Designing a nanobody against a Streptomyces ankyrin repeat domain-containing protein

The target was an ankyrin repeat domain-containing protein from an unclassified Streptomyces, and the binder was a nanobody (VHH), with residues in both chains numbered sequentially from the first one shown.

Target sequence: MVADFSPAHQAVEMEDLDALGKLLDVGADVHEEHDGLSLLHHALDIAFNSDAECGEKQIDTVAFLLSRGADPTRRSGGGTGVSAEHMAFLADNARIFGMFAAWKREHGL

Starting nanobody sequence: EVQLVESGGGLVQAGGSLRLSCVASGITINGYAMAWYRQPPGNERDWVATITRFGTSYADSVKGRFTVSRDNAKNTLYLQMNSLEPEDTATYYCWDIRRRIWGQGTLVTVSS

Folding the sequences together gives this model.
């Protein structure tokens, strides 16, 4: 089995923000899910299952997705899963959790 | 070599239960995002459930009836299927999301 990701999920997997931005510009849904993971959940899965250097690279992807309207309080699987914010809390990742807290303040939450 | 091998499929009456297993060899599944998919006869593979280090999620069609879990000591992914319906008839596959590895599949047939 080869290349089952959607184009946007492939861009997240490859940490290709230019490709990701172009896809979102032409109408890709920033909240789309593939394999039961949103783009934001996918980026966090990479970050939390990687060494510290790889995790820091995904911080740029998370920040980019937030800037493009990704909502870290949205639960995966149509509401059956946890939110990206909850993942960051469970992973005890203060930097990413702080980014989500800042996002919430900016959006009145 | 790296393999995912599903088992536990079979014929069951509607309303019944089955537990599917997916045994991994050559890799550990601990901490990796894993999923179950199913392929009904003559149809494409449909997403069923996902498990990550931090949680699970389910397709609407199976929520409340199916539970995904894993036993890291046995390197095994499970799918507990309760309240089975004829529409659940399919070949069930486990899937390693980021490492892109499919299992061989196990057939579940639910008779009315």
């Amino acid at each position: 089995m080869v290349a089952d990701f959607s184009p946007a999920h492939q861009a997240v997997e490859m940490e290709d923000l230019d490709a990701l931005g172009k896809l979102l510009d032409v109408g890709a849904d920033v909240h789309e899910e593939h394999d039961g993971l949103s783009l934001l959940h996918h980026a966090l899965d990479i970050a939390f299952n990687s060494d510290a250097e790889c995790g820091e690279k995904q911080i740029d992807t998370v920040a980019f997705l937030l800037s493009r309207g990704a909502d870290p309080t949205r639960r995966s699987g149509g509401g059956t899963g946890v939110s990206a914010e909850h993942m960051a809390f469970l992973a005890d990742n203060a930097r990413i959790f702080g980014m989500f807290a800042a996002w919430k303040r900016e959006h009145g939450l | 070599e790296v393999q995912l091998v599903e088992s536990g499929g079979g014929l069951v009456q509607a309303g019944g239960s089955l537990r599917l297993s997916c045994v991994a060899s050559g890799i550990t599944i601990n901490g990796y995002a894993m999923a179950w998919y199913r392929q009904p006869p003559g149809n494409e593979r449909d997403w069923v459930a996902t498990i990550t280090r931090f949680g699970t999620s389910y397709a609407d069609s199976v929520k409340g009836r199916f539970t995904v879990s894993r036993d890291n000591a046995k390197n095994t992914l499970y799918l507990q299927m309760n309240s089975l319906e004829p529409e659940d008839t399919a070949t069930y596959y486990c899937w390693d999301i980021r490492r892109r590895i499919w299992g061989q599949g196990t057939l579940v047939t639910v008779s009315s």

Both the structures and the outcomes below were computed, not measured: a structure prediction model's confidence in the interface served as the stand-in for how each sequence change affected binding.

The first variant carried Y32F, in CDR1, the first of the nanobody's three binding loops. Here's my read on Y32F: probably no real difference in affinity from the template, meaning the best design so far, which at this point was the starting nanobody. Y32 had no steady contact with the target, and neither did F32. The mutation removes only a hydroxyl group, and that hydroxyl was probably doing little at the interface. Elsewhere, the binder's Y37 picked up packing against the target's A3. The template stayed as it was.

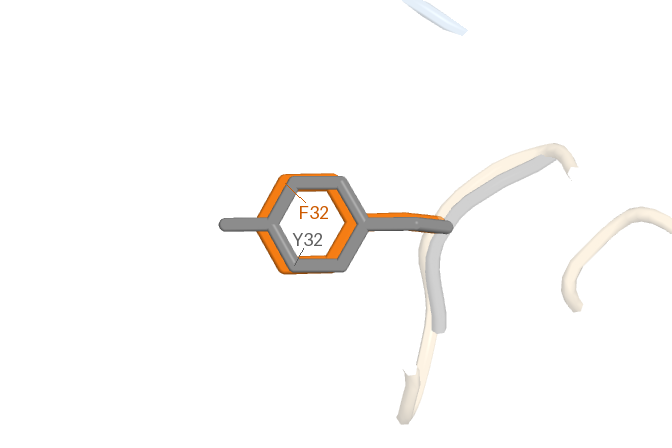
Close-up of Y32F, with the old side chain in gray and the new one in orange; no target residue, which would be blue, lies close enough to be drawn. The close-ups each come from a single predicted structure, whose polar contacts are dashed; a bond that most other predictions lack is treated as absent in the text.

Next came R53G, in CDR2. The R53G substitution was predicted to reduce affinity for the target, by a plain margin. In the template, the side chain of R53 hydrogen-bonded to the target's N49 and to the backbone of the target's F48. Glycine has no side chain to make such bonds, and both were lost, which probably explains the drop. Two new contacts, T50 packing on the target's L37 and R100 hydrogen-bonding to the backbone of its A3, evidently did not make up for it. The template was kept.

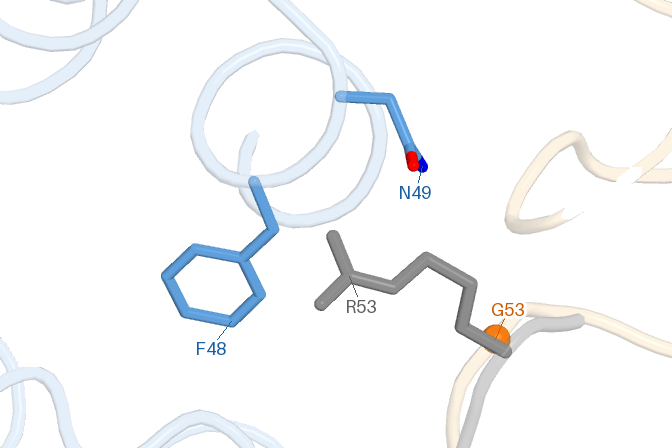
Close-up of R53G, with the target's F48 and N49.

The following variant moved to CDR3 with R100P. Logged as mut=R100P against ref=the template, the prediction read worse, and by a large margin. R100 had only grazed the target's A3 and F5, so its contacts did not foreshadow so big an effect. The model could not place P100 with any confidence. One inference is that the arginine's positive charge mattered more than those light touches suggested. The template did not change.

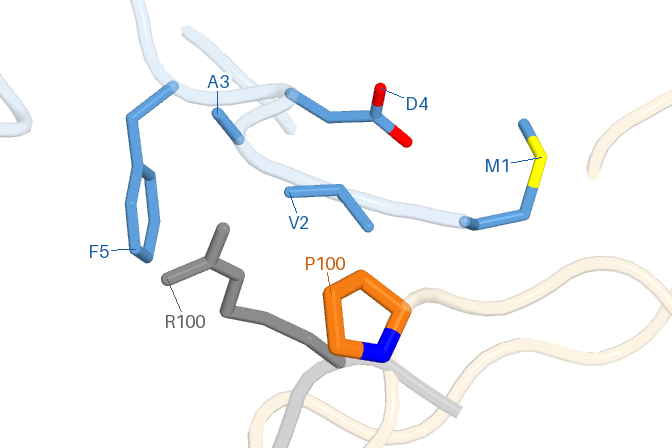
Close-up of R100P, with the variant laid onto the earlier design's pose and the target's M1, V2, A3, D4 and F5 shown.

The same position was then given a long, uncharged side chain, R100M. R100M appeared to impair binding to the target, again by a large predicted margin. Methionine comes closer than proline to arginine's length and flexibility, yet the model still found no dependable placement for it. That fits the idea that the lost charge was the problem, though the contacts alone don't prove it. The template remained in place.

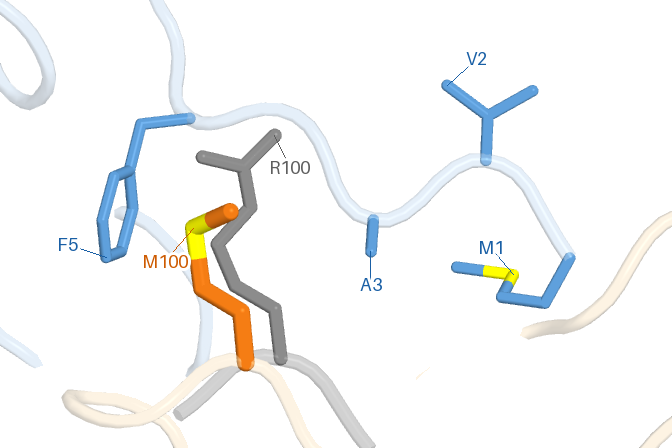
Close-up of R100M, with the target's M1, V2, A3 and F5.

Then came R98F, also in CDR3. Against the target, R98F made for a much worse binder in the model's estimate. R98 had formed a salt bridge with the target's E13 and packed on its I46. F98 packed on a different set of target residues, F5, L37, H42 and D45, but a phenylalanine cannot pair with an acid. Losing that charge pairing probably cost more than the new packing returned. The variant was set aside.

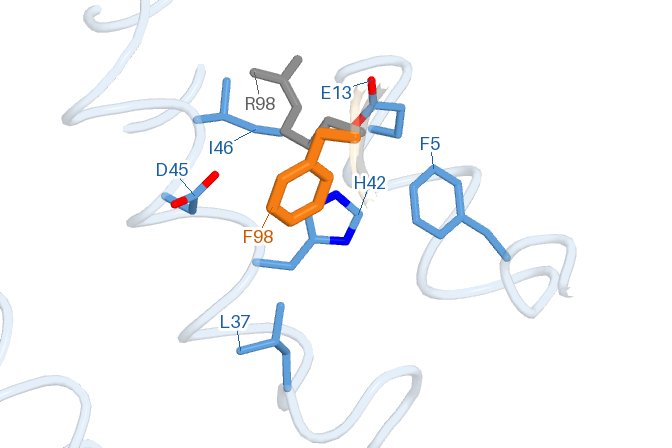
Close-up of R98F, with the target's F5, E13, L37, H42, D45 and I46.

Two CDR2 mutations were made together next, F54L and S57D. Here's my read on F54L with S57D: probably a loss in affinity, and a large one. F54 had packed on the target's F48, M87, L90 and A91, while the side chain of S57 had hydrogen-bonded to the backbone of the target's G36. Neither replacement settled into a trustworthy position. The pair gave up an aromatic ring and put a larger, charged group in place of a small polar one; either change could plausibly hurt, and this variant cannot say which did. The template stood.

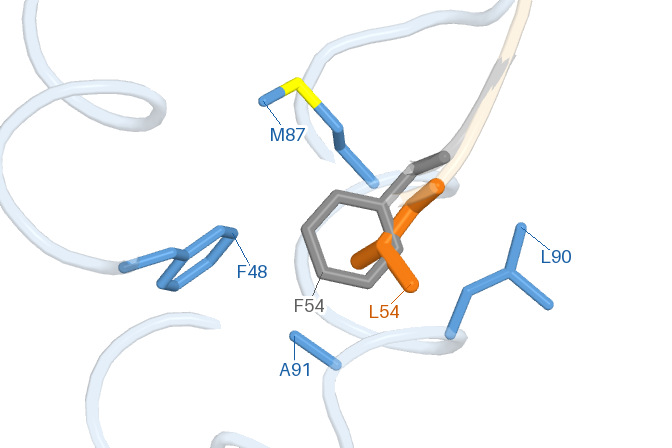
Close-up of F54L, with the target's F48, M87, L90 and A91.

I97L, in CDR3, was a much gentler change on paper. The I97L substitution was nevertheless predicted to reduce affinity for the target sharply. I97 had packed on the target's F5 and D35; L97 kept D35 but lost F5. The neighboring W95 also lost its hydrogen bond to the target's D35, while Y37 gained packing on A3 and R98 gained packing on E13. Leucine and isoleucine are equally greasy and differ in where they branch, so shape was probably the issue. The template was unchanged.

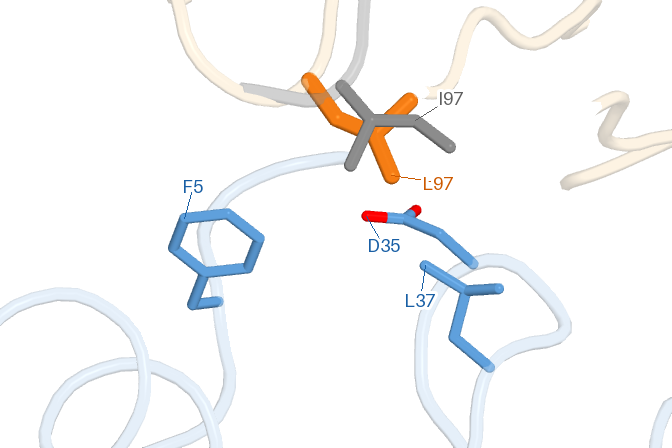
Close-up of I97L, with the target's F5, D35 and L37.

Position 98 came up again with R98K, which keeps the positive charge. Logged as mut=R98K against ref=the template, the prediction was worse, once more by a wide margin. The salt bridge from R98 to the target's E13 and the packing on I46 were no longer reliably modelled, and K98 had no settled position. Charge alone was apparently not enough here: arginine's larger, flatter charged group can pack and hydrogen-bond in ways that lysine's cannot. The template carried on.

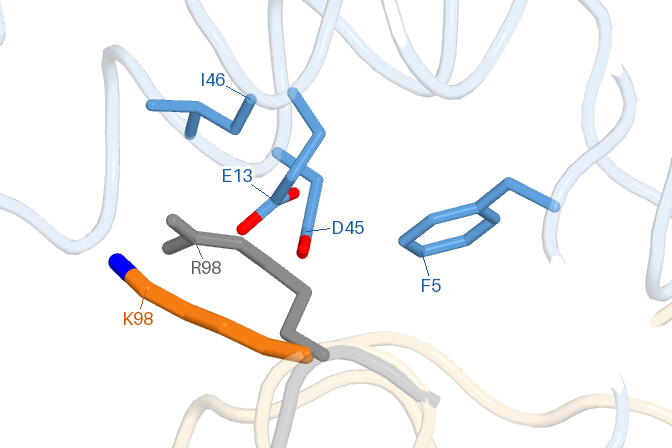
Close-up of R98K, with the target's F5, E13, D45 and I46.

The next variant was R100I. R100I appeared to impair binding to the target, with a large predicted drop. As before, the arginine it replaced had only skimmed the target's A3 and F5, and the model gave no firm position for the new side chain. Isoleucine is uncharged, so the inference about a needed positive charge still held. The template was not replaced.

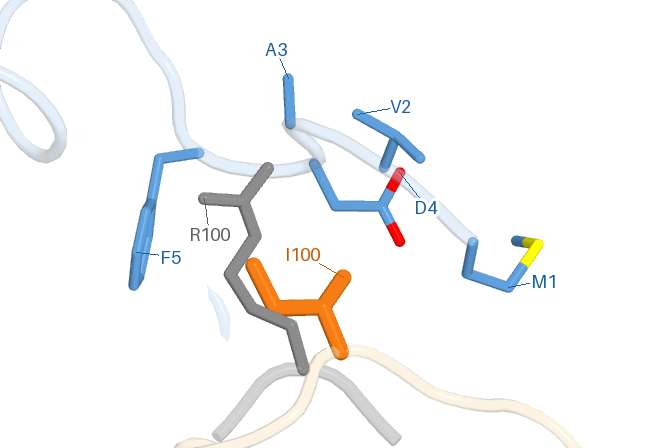
Close-up of R100I, with the variant laid onto the earlier design's pose and the target's M1, V2, A3, D4 and F5 shown.

R98D then reversed the charge at position 98. Against the target, R98D made for a far worse binder by prediction. Where R98 had paired with the target's E13, an aspartate would bring one negative charge toward another, and the model did not place it with confidence. Repulsion, on top of the lost salt bridge, is the likely reason. The template was kept.

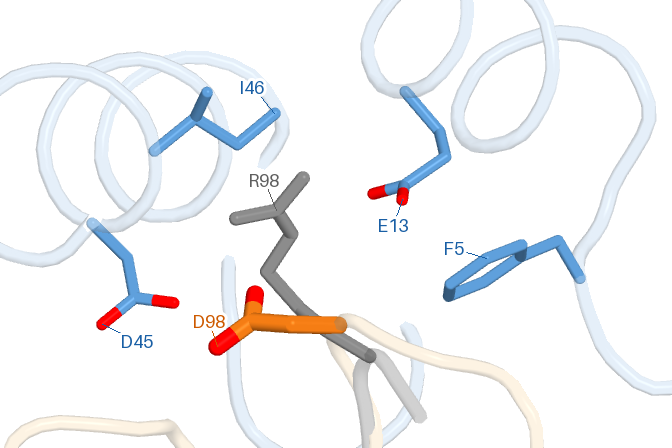
Close-up of R98D, with the target's F5, E13, D45 and I46.

R100V tried a smaller greasy side chain at position 100. Here's my read on R100V: probably a loss in affinity, and a large one. The pose of V100 was too uncertain to read, and the light touches of R100 on the target's A3 and F5 did not account for the size of the effect. Valine, too, lacks the arginine's charge. The template stayed put.

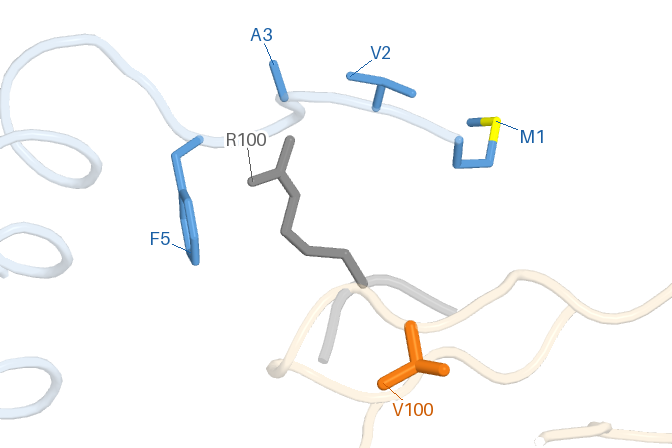
Close-up of R100V, with the variant laid onto the earlier design's pose and the target's M1, V2, A3 and F5 shown.

The next variant paired G31L, in CDR1, with R53G. The G31L and R53G substitutions together were predicted to reduce affinity for the target by a large margin. The backbone of residue 31 kept its hydrogen bond to the target's N49, but G53 again lost both of the arginine's bonds, to N49 and to the backbone of F48. T50 gained packing on L37. R53G alone had fared less badly, so the greasy leucine probably added harm, although its own contacts don't show how. The template held.

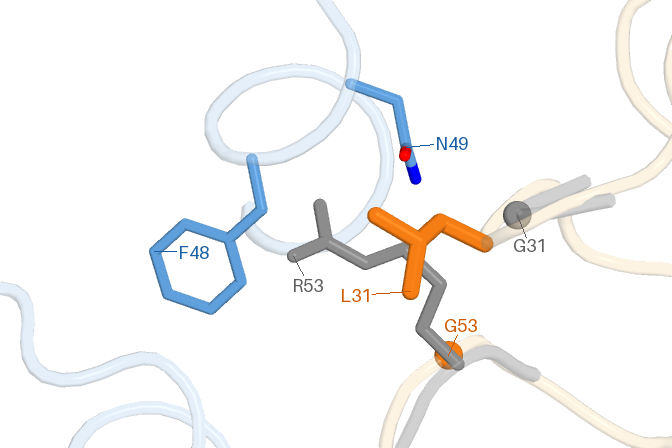
Close-up of G31L and R53G, with the target's F48 and N49.

Y32F then returned, this time alongside R53N. Logged as mut=Y32F,R53N against ref=the template, the prediction was better, by a plain margin. N53 kept a side-chain hydrogen bond to the target's N49 but lost the one to the backbone of F48. F32 now packed on the target's D45 and N49, the backbone of A33 hydrogen-bonded to D45, T50 packed on L37, and R98 added packing on E13. Asparagine is short but still polar, which may be why it served where glycine did not. Y32F alone had made no real difference, so the gain came either from R53N or from the two together. This variant became the new template.

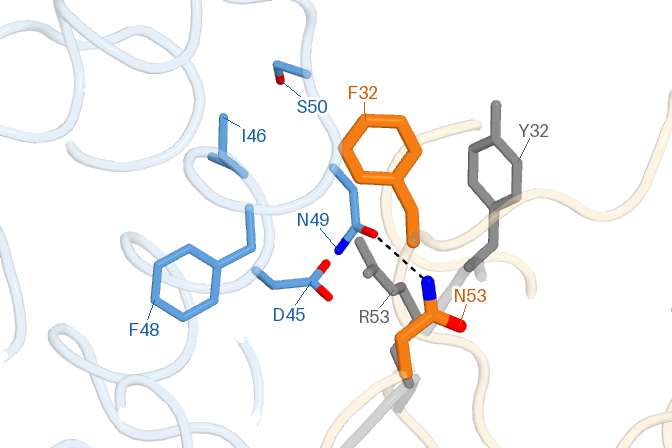
Close-up of R53N and Y32F, with the target's D45, I46, F48, N49 and S50.

S57L tested position 57 on its own. S57L appeared to impair binding to the target, with a large predicted loss. S57 had hydrogen-bonded through its side chain to the backbone of the target's G36. Leucine cannot make that bond and is bulkier, and the model found no stable place for it. The lost polar contact is the simplest explanation. The template, now carrying F32 and N53, was retained.

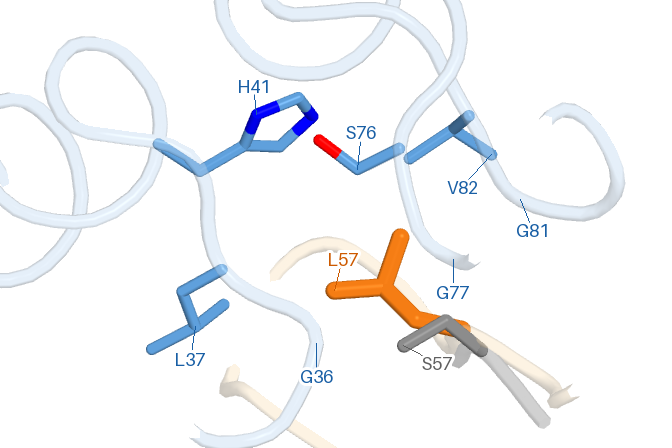
Close-up of S57L, with the target's G36, L37, H41, S76, G77, G81 and V82.

The next mutation, T56N, was also in CDR2. Against the target, T56N made for a better binder in the model's view, by a plain margin. The contacts don't explain it: T56 had only brushed the target's T80, G81 and V82, and N56 did the same. Both side chains are polar, so the character of the position was preserved. T56N was carried forward into the template.

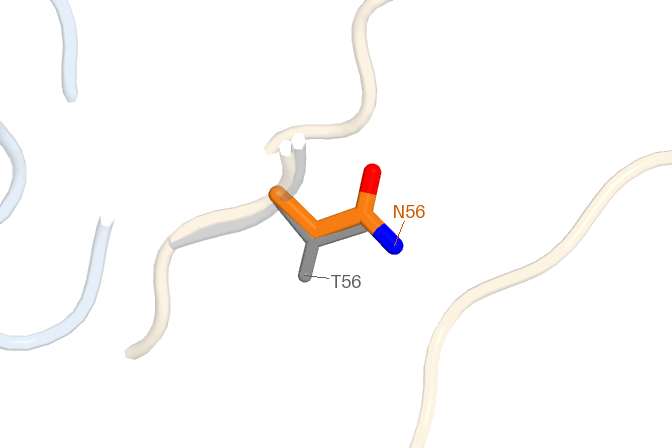
Close-up of T56N; no target residue lies close enough to be drawn.

Y58K came next, near the end of CDR2. Here's my read on Y58K: probably a loss in affinity, of plain size. The backbone of residue 58 kept its hydrogen bond to the target's T80, and the lysine even packed on T80. But CDR1 lost contacts: the backbone hydrogen bonds from G31 to N49 and from A33 to D45, and the packing of F32 on N49. Swapping a broad aromatic ring for a flexible charged chain may have unsettled the binder's fit as a whole. The template did not move.

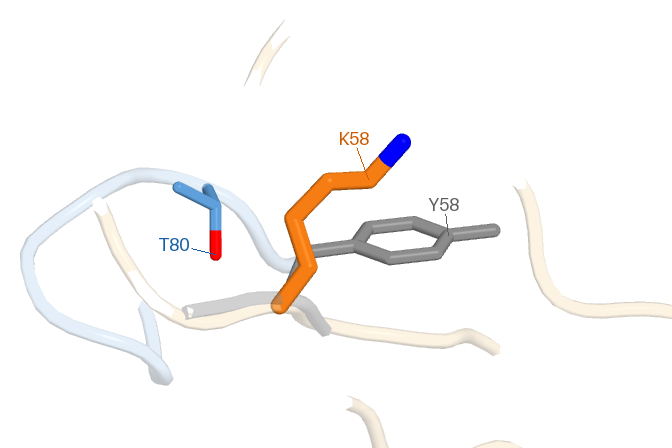
Close-up of Y58K, with the target's T80.

Another pair followed, T50W in CDR2 and R98Y in CDR3. The T50W and R98Y substitutions together were predicted to reduce affinity for the target by a large margin. T50 had hydrogen-bonded through its side chain to the backbone of the target's D35 and packed on L37; R98 had paired with E13 and packed on E13 and I46. Neither new side chain was placed reliably. Every earlier replacement of R98 had also been costly, so the lost charge may be reason enough, and the share due to T50W stays unknown. The template was kept.

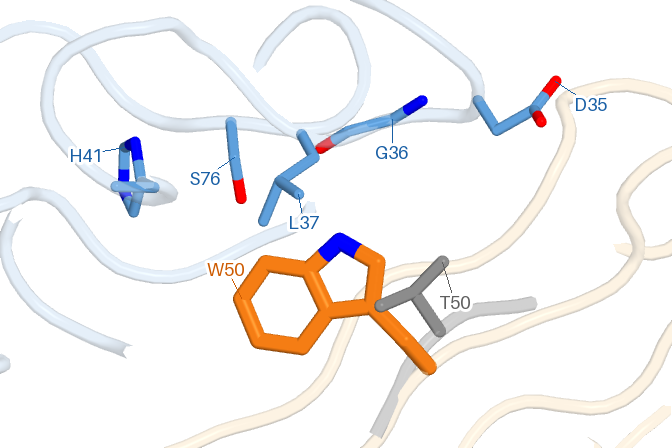
Close-up of T50W, with the target's D35, G36, L37, H41 and S76.

R98L put a greasy, uncharged side chain at position 98. Logged as mut=R98L against ref=the template, the prediction was worse, by a wide margin. Leucine could not replace the salt bridge to the target's E13, and its position was left unresolved. The loss of charge pairing again offers the likeliest reason. The template was unaltered.

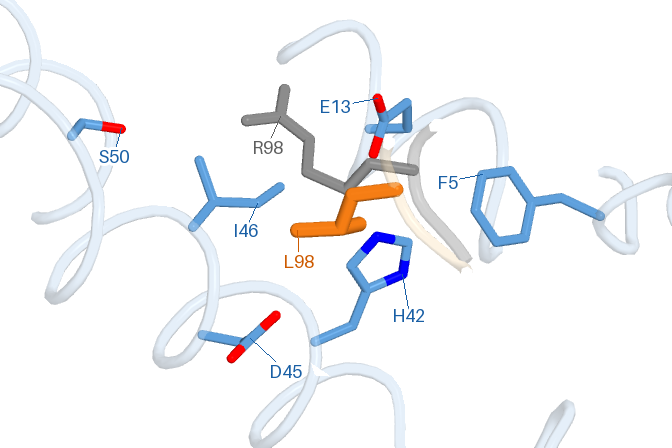
Close-up of R98L, with the target's F5, E13, H42, D45, I46 and S50.

G31R, in CDR1, was tried next. G31R appeared to improve binding to the target, by a plain predicted margin. The backbone of residue 31 kept its hydrogen bond to the target's N49, and the new arginine side chain added another to the backbone of that same N49. Glycine had no side chain to offer, so the extra polar contact probably explains the gain. G31R joined the template.

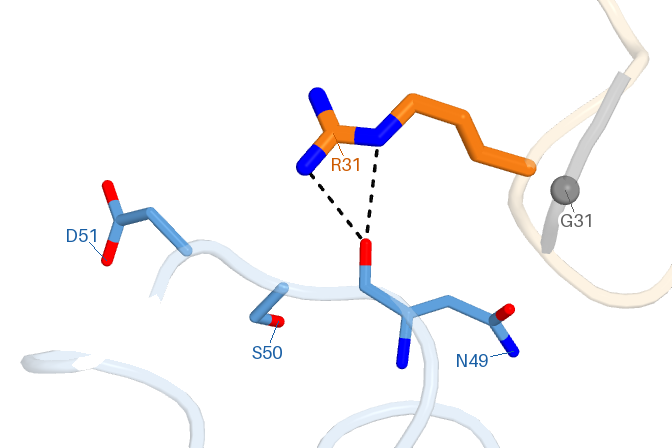
Close-up of G31R, with the target's N49, S50 and D51.

That was the last trial, and this variant was the overall best. It differed from the starting nanobody by G31R, Y32F, R53N and T56N, and was predicted to bind far better. Its modelled interface, which the model held with confidence, also showed R100 in a salt bridge with the target's D4 and packed on D4 and F5, a contact that fits the losses seen whenever that arginine was replaced.

Final nanobody sequence: EVQLVESGGGLVQAGGSLRLSCVASGITINRFAMAWYRQPPGNERDWVATITNFGNSYADSVKGRFTVSRDNAKNTLYLQMNSLEPEDTATYYCWDIRRRIWGQGTLVTVSS

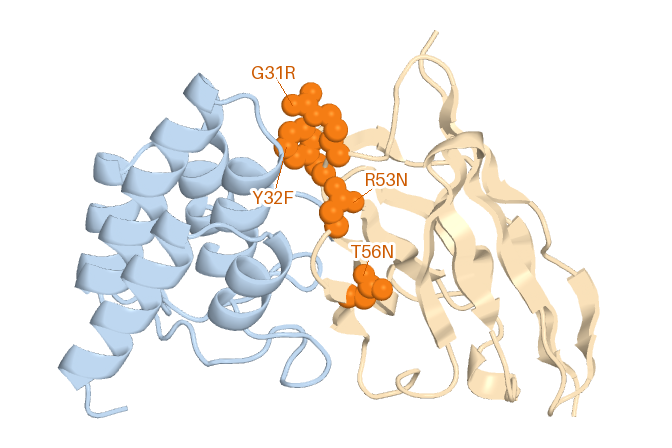
The whole final complex, with the target in pale blue, the binder in pale orange, and the side chains that differ from the start (R31, F32, N53 and N56) as orange spheres.

What does this target want from a binder? The predictions favor arginine at two CDR3 positions above all. R98 faces the target's E13 and I46, and phenylalanine, lysine, aspartate and leucine each failed there, so the position seems to need arginine itself and not merely a positive charge. R100 lies by the target's D4 and F5, and none of the four uncharged replacements held up. Between these arginines and W95, I97 fills a spot on F5 and D35 where even leucine was predicted to be much worse.

In CDR1, the predictions favor a side chain at position 31 that can hydrogen-bond near the target's N49, as arginine does; leucine looked poor there, though it was tried only together with R53G. Position 32 accepts phenylalanine. In CDR2, position 53 favors a polar side chain that can reach N49: glycine lost ground, while asparagine did well in company with Y32F. Position 57 favors a small polar residue such as serine, since leucine failed, as did aspartate when paired with F54L. Position 58 favors tyrosine over lysine, and asparagine at 56 helped for reasons the contacts leave open. T50 and F54 make sensible-looking contacts, but were changed only alongside other residues, so keeping them is the cautious choice.

What to avoid, on these predictions, is removing positive charge from the CDR3 arginines, placing an acid opposite the target's E13, and trading small polar CDR2 side chains that hydrogen-bond to the target for bulky greasy ones.